A minibinder for Ribonuclease 3

The binder covers a mostly helical surface on the RNase III domain of Ribonuclease 3 from Heliobacterium modesticaldum, where leucines, isoleucines and valines lie alongside arginines, a few acidic residues and short loops.

Target sequence: PAELARRIGIASEDLATLEMALTHPSFVYENPQAPPEHNQRLEFLGDAVLGLVIGEQLFVRYPTWTEGELSRRRAAVVCEANLADGARRLQLGAWLKLGRGEEASGGREKPSILADALEAVIGAIFLSGG

Starting binder, 68 residues with three helices: RNAEEKYEFILEQLEKSGGKFSAKERIILLIAAILFAALDDDDDDDDDDDDDDELYDFALSIYDDFAQ

Predicted structure:
Amino acid sequence: PAELARRIGIASEDLATLEMALTHPSFVYENPQAPPEHNQRLEFLGDAVLGLVIGEQLFVRYPTWTEGELSRRRAAVVCEANLADGARRLQLGAWLKLGRGEEASGGREKPSILADALEAVIGAIFLSGG
Amino acid sequence: RNAEEKYEFILEQLEKSGGKFSAKERIILLIAAILFAALDDDDDDDDDDDDDDELYDFALSIYDDFAQ
């Protein structure tokens, strides 16, 4: 995860939070003594952060758009397909911690898992700057 | 620069910046990179897709602010 942190600009003191972002609940369920908690709370935070940041950027850049147009474009930006594609390009799948069942079913390539992980990473970035 | 080159430029800026960018700025740049990656990664879509043009324009607007 240090290589990923360096690539996207996360400081070394925030690596533990990045590891949490990359930890799927299935891993924690199967490894209760393992160090990082799962990423669901970070995903929740990241979802809110993305909505706020994208909403603000759309608002300031497109002052003539209606609220419906703004809402539609924000949804398109954060849709599962885009988030999963971005996660694949960053190779987040290679860093995921998955339970054995999830691993066997191809979880490293599942769009929902990749998208959730990317949102959790966004949450981690937000916390690093606070 | 094409979309792939813009993606790589953004990641280079994130990596090289250290603490130069705020968390918000890093998130904004990462959003632009994600959009360039999604729109450039495969060209087998119809070229007439207006939704892709609007997302590209949004990413480009962010890119231009930071590439200045």
């Amino acid at each position: 995860p240090a290589e990923l942190a360096r690539r996207i600009g996360i400081a070394s003191e925030d690596l533990a939070t990045l590891e949490m972002a990359l930890t799927h609940p299935s891993f924690v369920y199967e490894n209760p003594q393992a160090p990082p908690e799962h990423n669901q709370r970070l995903e929740f935070l990241g979802d809110a952060v993305l909505g706020l940041v994208i909403g603000e950027q759309l608002f300031v850049r497109y002052p003539t758009w209606t609220e419906g147009e703004l809402s539609r474009r924000r949804a398109a930006v954060v849709c599962e397909a885009n988030l999963a594609d971005g996660a694949r390009r960053l190779q987040l799948g290679a860093w995921l911690k998955l339970g054995r069942g999830e691993e066997a079913s191809g979880g490293r390539e599942k769009p929902s898992i990749l998208a959730d992980a990317l949102e959790a990473v966004i949450g981690a970035i937000f916390l690093s700057g606070g | 620069r094409n979309a792939e080159e813009k993606y790589e430029f953004i990641l280079e800026q994130l990596e090289k910046s250290g603490g130069k960018f705020s968390a918000k700025e890093r998130i904004i740049l990462l959003i632009a990179a994600i959009l360039f990656a999604a729109l450039d990664d495969d060209d087998d879509d119809d070229d007439d897709d207006d939704d892709d043009d609007e997302l590209y324009d949004f990413a480009l607007s962010i890119y231009d602010d930071f590439a200045q």

All structures and binding outcomes here are computed predictions, not assay results. Substitutions are always in the binder, and each variant is built on the running best, initially the starting design.

Problem: Does E15A/I34T show enhanced predicted affinity over the running best?

Solution: No, comparable. In helix 1, A15 keeps target R7 but loses R6. In helix 2, T34 keeps target G86 but loses L118. The smaller side chains seem tolerated, but are not carried forward.

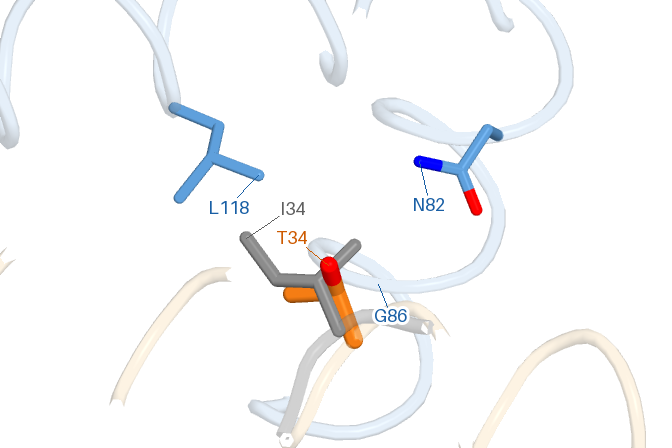
I34T near target N82, G86 and L118, with the old side chain gray, the new one orange and target residues blue. Only one of the repeated predictions is pictured each time, with dashes for its possible hydrogen bonds; the discussion ignores those that don't recur across predictions.

Problem: How is K24R/I28V/I34M predicted to bind compared with the running best?

Solution: About equally, so the starting design stays. Position 24 loses its salt bridge to target E56 and V28 loses target V53, while M34 trades target L118 for N82 and L83. Gains and losses may cancel.

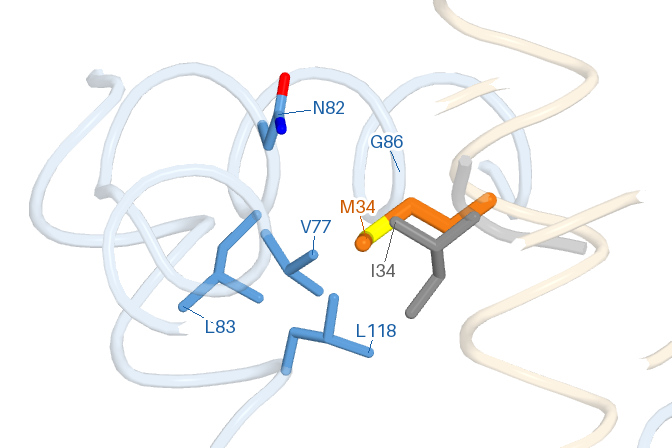
I34M with target N82, L83, G86 and L118.

Problem: Does G18I/D42H raise, lower or preserve predicted binding?

Solution: It raises it, and becomes the running best. The loop glycine has no lasting partner, whereas I18 rests against target G9 and A11. Position 42 makes no stable contact either way, so the added nonpolar packing is the likelier cause, though it is not isolated.

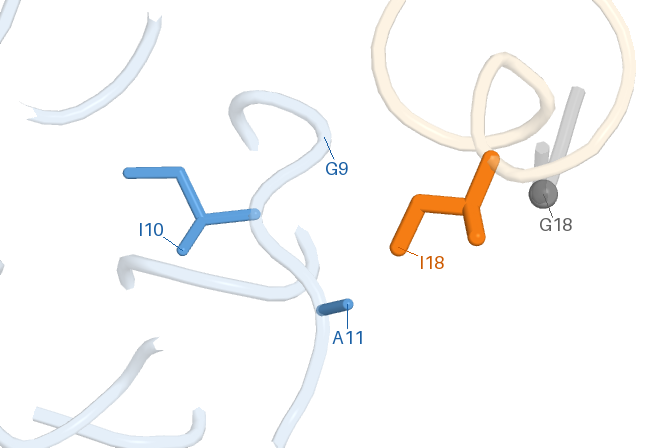
G18I beside target G9, I10 and A11.

Problem: Does L14F/E15R enhance predicted affinity?

Solution: No, it is diminished. F14 keeps target I8 and adds I125, but R15 forfeits the salt bridge to target R6. A positive charge beside two target arginines may outweigh the extra packing.

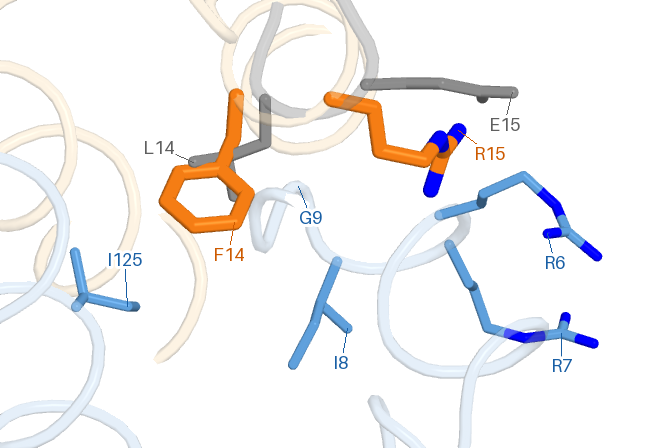
L14F/E15R with target R6, R7, I8 and I125.

Problem: How does modelled binding of E4S/E8D/L55N compare with the running best?

Solution: It is tighter, and all three substitutions are kept. S4 gains a hydrogen bond to target R89 as position 8 loses its salt bridge there. In helix 3, N55 exchanges packing against target A76 and V77 for a hydrogen bond to R73. Binder D51 and E54 gain salt bridges to target R73 and R72, respectively, suggesting that this patch suits polar partners.

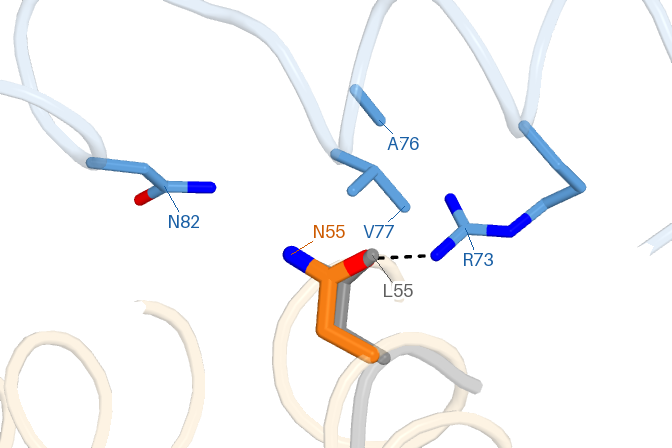
L55N with target R73, A76 and V77.

Problem: What does A23I/K24S/N55H do to predicted binding?

Solution: It lowers it. I23 swaps target G129 for F126, and H55 retains the hydrogen bond to target R73. S24 loses the bridge to target E56, but an earlier variant loses it without a net penalty, so that may not be the whole explanation.

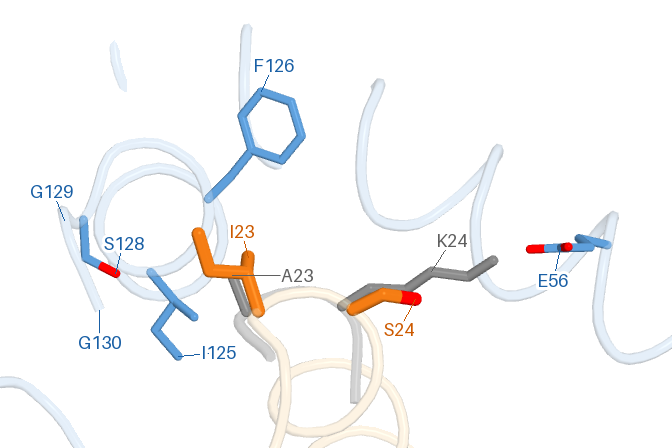
A23I/K24S with target E56, I125, F126 and G129.

Problem: Is R26Q/D40W/I62Q expected to enhance affinity?

Solution: No, it is greatly diminished, and the binder shifts on the target. Q26 keeps a hydrogen bond to the backbone of target G9 but loses the one to S128. W40 gives up a salt bridge to target R89, and Q62 leaves target R61. Any of these losses could contribute.

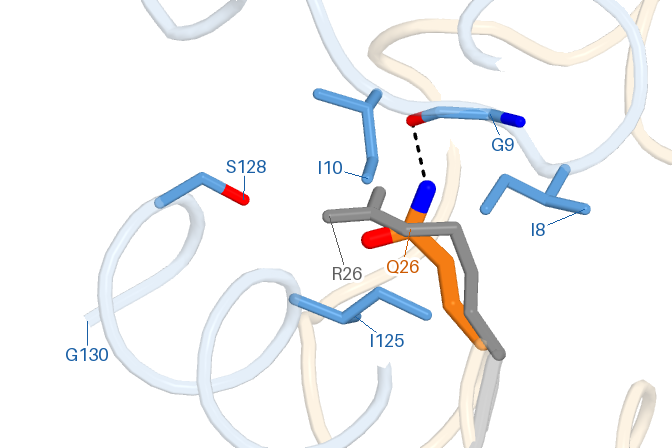
R26Q with target G9, I125 and S128.

Problem: How is D8E/I18G/N55L predicted to bind relative to the running best?

Solution: More weakly. These reversions restore the bridge from E8 to target R89 and the packing of L55 against target A76 and V77. That apparently fails to repay the loss of loop contacts with target G9, I10 and A11 and of the hydrogen bond to R73.

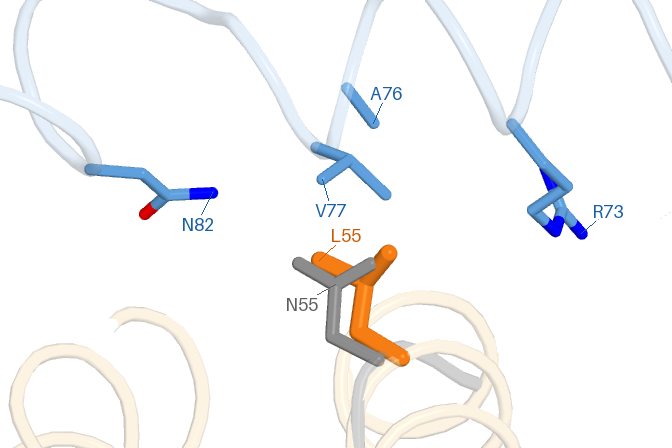
N55L with target R73, A76 and V77.

Problem: Does S22H/H42W/D65Q raise, lower or preserve computed binding?

Solution: It lowers it. Positions 22 and 42 have little contact with the target before or after. In helix 3, neutral Q65 replaces a salt bridge to target R61 with a hydrogen bond, making lost charge pairing a plausible cause.

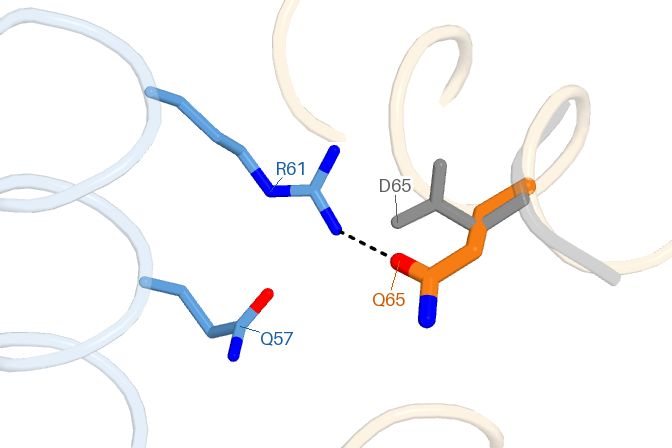
D65Q with target Q57 and R61.

Problem: Does K24R/I27F/D41E show enhanced predicted affinity?

Solution: No, sharply diminished. R24 keeps the bridge to target E56, and E41 remains near the like charge of target D85. F27 adds target V49 to its nonpolar neighbors, but binder I18 loses target I10 and A11. The larger ring may disturb how helix 2 and the preceding loop sit.

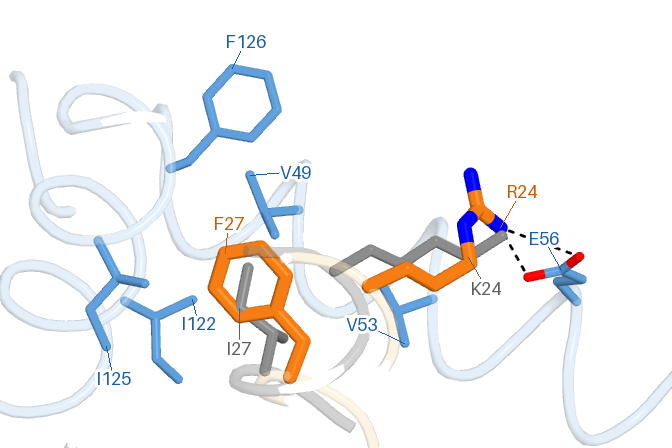
I27F/K24R with target V49, V53, E56, I122, I125 and F126.

Problem: How does Y7W/E15Y compare with the running best in predicted binding?

Solution: It binds more weakly. W7 extends from target R89 to L90. Y15 still lies against target R6 but cannot form a salt bridge. Charge may matter, although the comparable result with E15A/I34T suggests it is not essential.

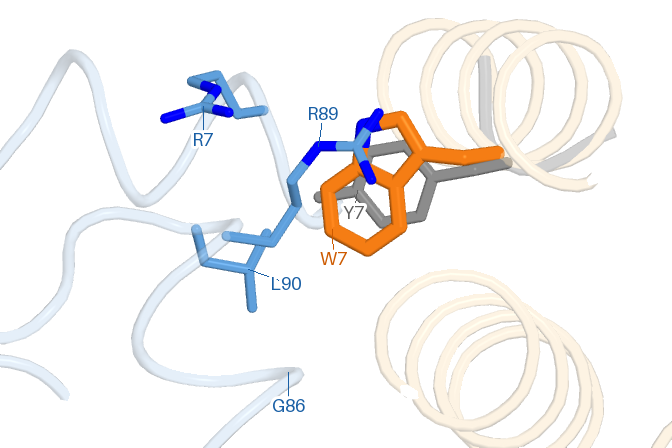
Y7W with target R89 and L90.

Problem: What effect does I18G/I28E/N55L have on modelled binding?

Solution: It lowers it. G18 sheds the loop contacts, and L55 loses the hydrogen bond to target R73. E28 hydrogen-bonds to target Q57, but leaves V53 and brings negative charge near target E56, a possible further cost.

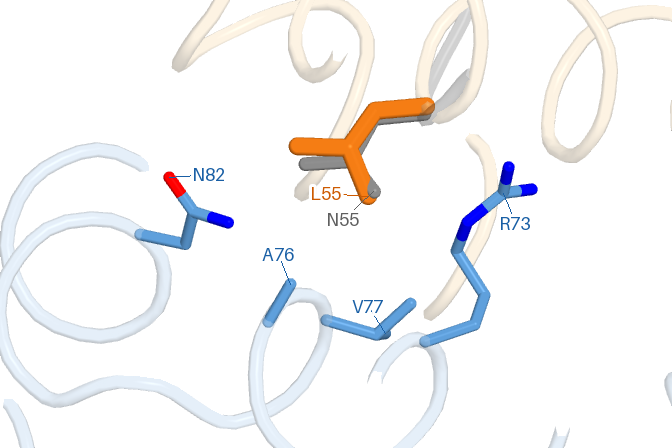
N55L beside target R73, A76, V77 and N82.

Problem: Does S17L/D51E enhance computed affinity?

Solution: No, it is greatly diminished. L17 finds no stable partner, and neighboring binder I18 loses target I10 and A11. E51 keeps its charge yet loses the salt bridges to target R72 and R73, suggesting that side-chain length matters here.

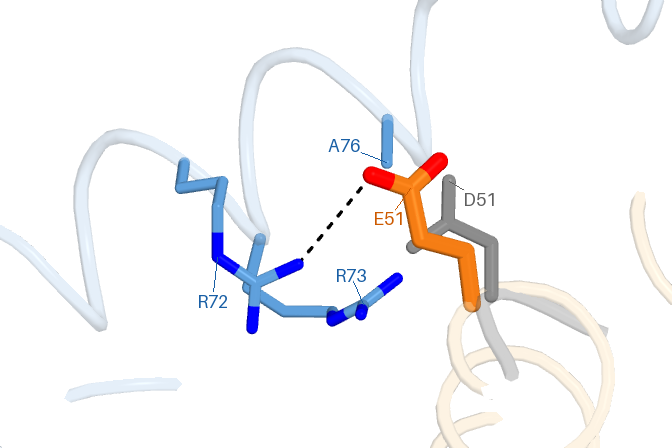
D51E with target R72, R73 and A76.

Problem: How is I18G/D51E expected to bind compared with the running best?

Solution: More weakly. G18 lacks the loop packing, and E51 again fails to bridge target R72 and R73. The contacts do not clearly explain why the drop is smaller than with S17L/D51E.

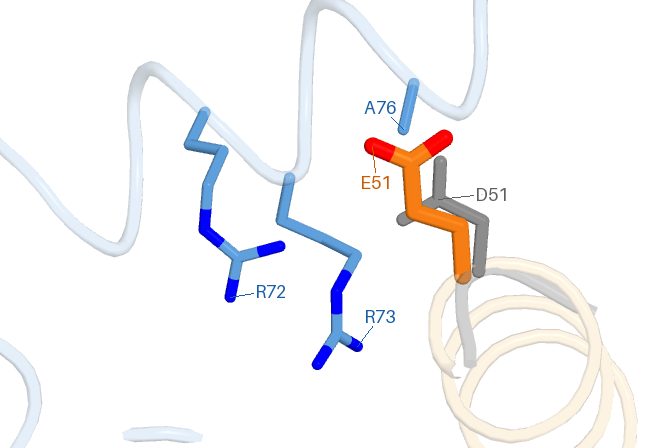
D51E beside target R72, R73 and A76.

Problem: Does A37Q/D65E raise, lower or preserve predicted binding?

Solution: It lowers it substantially. Q37 touches target D85 as well as R89, and E65 keeps the bridge to target R61. Binder S4 loses its hydrogen bond to target R89, perhaps through crowding, but the contacts hardly account for so large a fall.

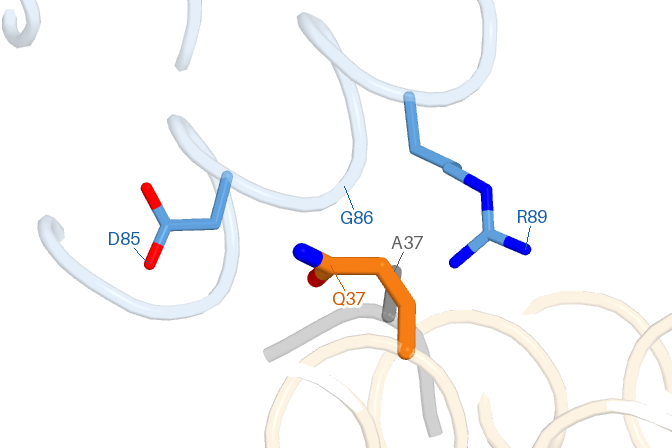
A37Q with target D85, G86 and R89.

Problem: Does L14F/A38P show enhanced modelled affinity?

Solution: No, much diminished. F14 keeps target I8 but loses a backbone hydrogen bond to G9. P38 contacts target R89 instead of N82 and D85. Proline lacks a backbone hydrogen-bond donor and may distort helix 2.

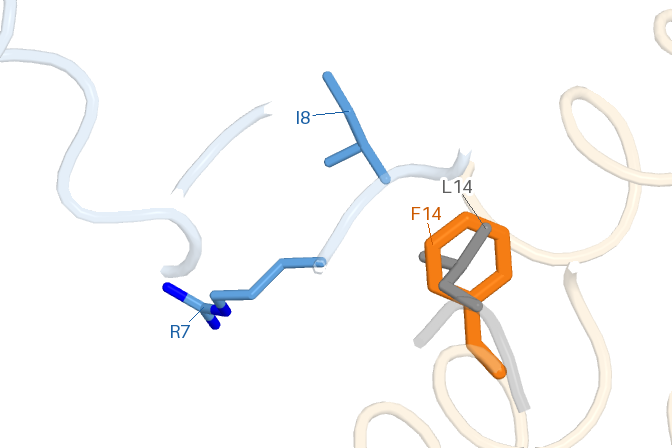
L14F with target R7 and I8.

Problem: How is Y7M/L14Q/I31R predicted to bind relative to the running best?

Solution: Far more weakly. The binder cannot be placed reliably, so its new contacts are unknown. Binder I31 normally sits among target L50, V53 and I54, where burying a charge is probably costly. The other substitutions may disturb packing against target R89 and I8.

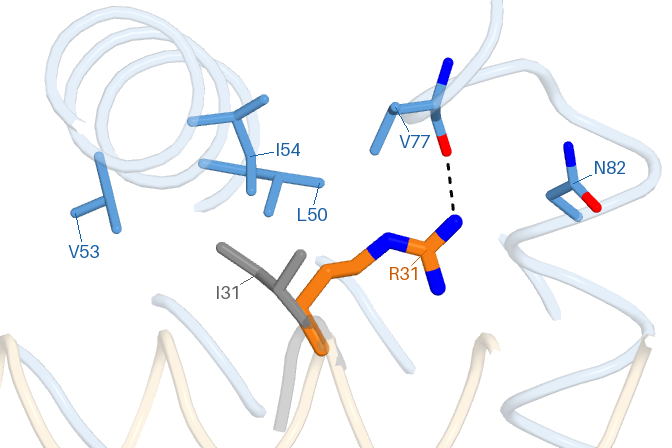
I31R with target L50, V53 and I54.

Problem: What does A23K/D57A/F58W do to computed binding?

Solution: It lowers it greatly. K23 trades packing against target I125 and G129 for hydrogen bonds to the target backbone, while position 57 stays marginal. W58 loses target L58 and the backbone hydrogen bond to Y62, and binder E54 loses its salt bridges. The bulkier ring may unseat helix 3.

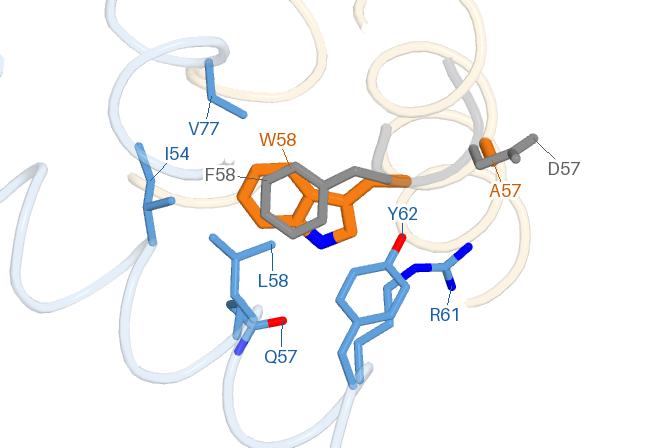
F58W/D57A with target I54, L58, R61, Y62 and V77.

Problem: Does R1Q/F21Y/D41A show enhanced predicted affinity?

Solution: Yes, enhanced, and it becomes the running best. Q1 has no lasting contact, and Y21 only grazes target G130. A41 still rests against target D85 but removes the opposing negative charge. Relief of repulsion is the likeliest reason, although D41A is not tested alone.

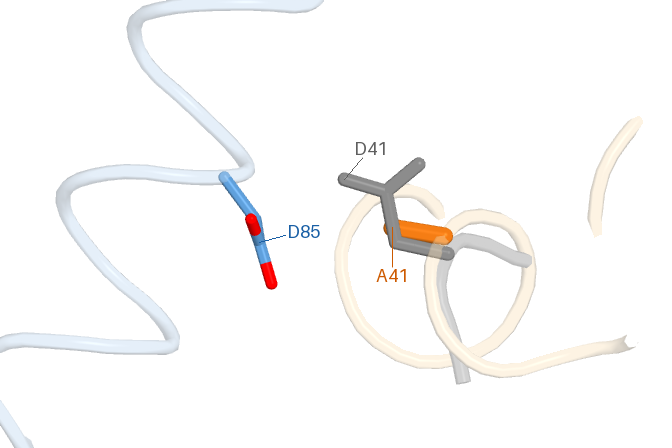
D41A beside target D85.

The best design overall is R1Q/E4S/E8D/G18I/F21Y/D41A/D42H/L55N. It is predicted to bind far better than the start, with a confidently modelled interface.

Final sequence: QNASEKYDFILEQLEKSIGKYSAKERIILLIAAILFAALDAHDDDDDDDDDDDENYDFALSIYDDFAQ

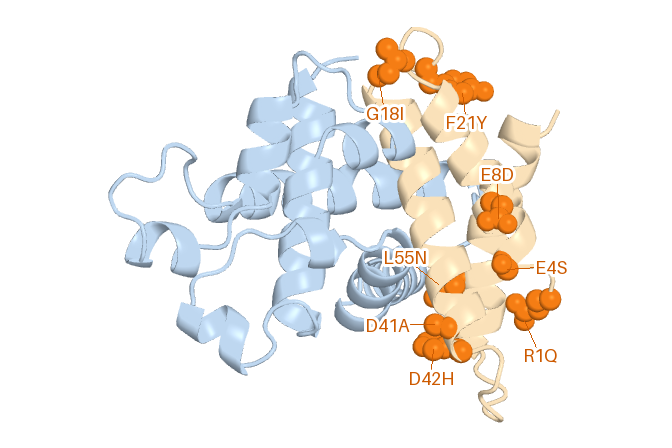
The final complex, with the target pale blue, the binder pale orange and side chains that differ from the start as orange spheres.

The predictions favor a nonpolar core built from binder I27, I28, L30, I31 and I34 in helix 2 and F58 in helix 3, extended by I18 against the target loop from G9 to A11. They favor small side chains at binder positions 23, 37 and 38, and an uncharged one at 41, facing target D85.

Around that core, they favor polar partners for the target's arginines. In the final model, binder S4, D8 and D40 engage target R89, binder E15 pairs with target R6, binder D51 and E54 with target R73, and binder D65 with target R61. Binder N55 now hydrogen-bonds to the backbone of target A76, and binder R26 to target G9 and S128.

Because substitutions come in groups, individual effects remain inferences. With that caution, the predictions argue against larger rings at binder positions 14, 27 and 58, charge at 28 or 31, proline at 38, glycine at 18, and lengthening the aspartates at 51 and 65.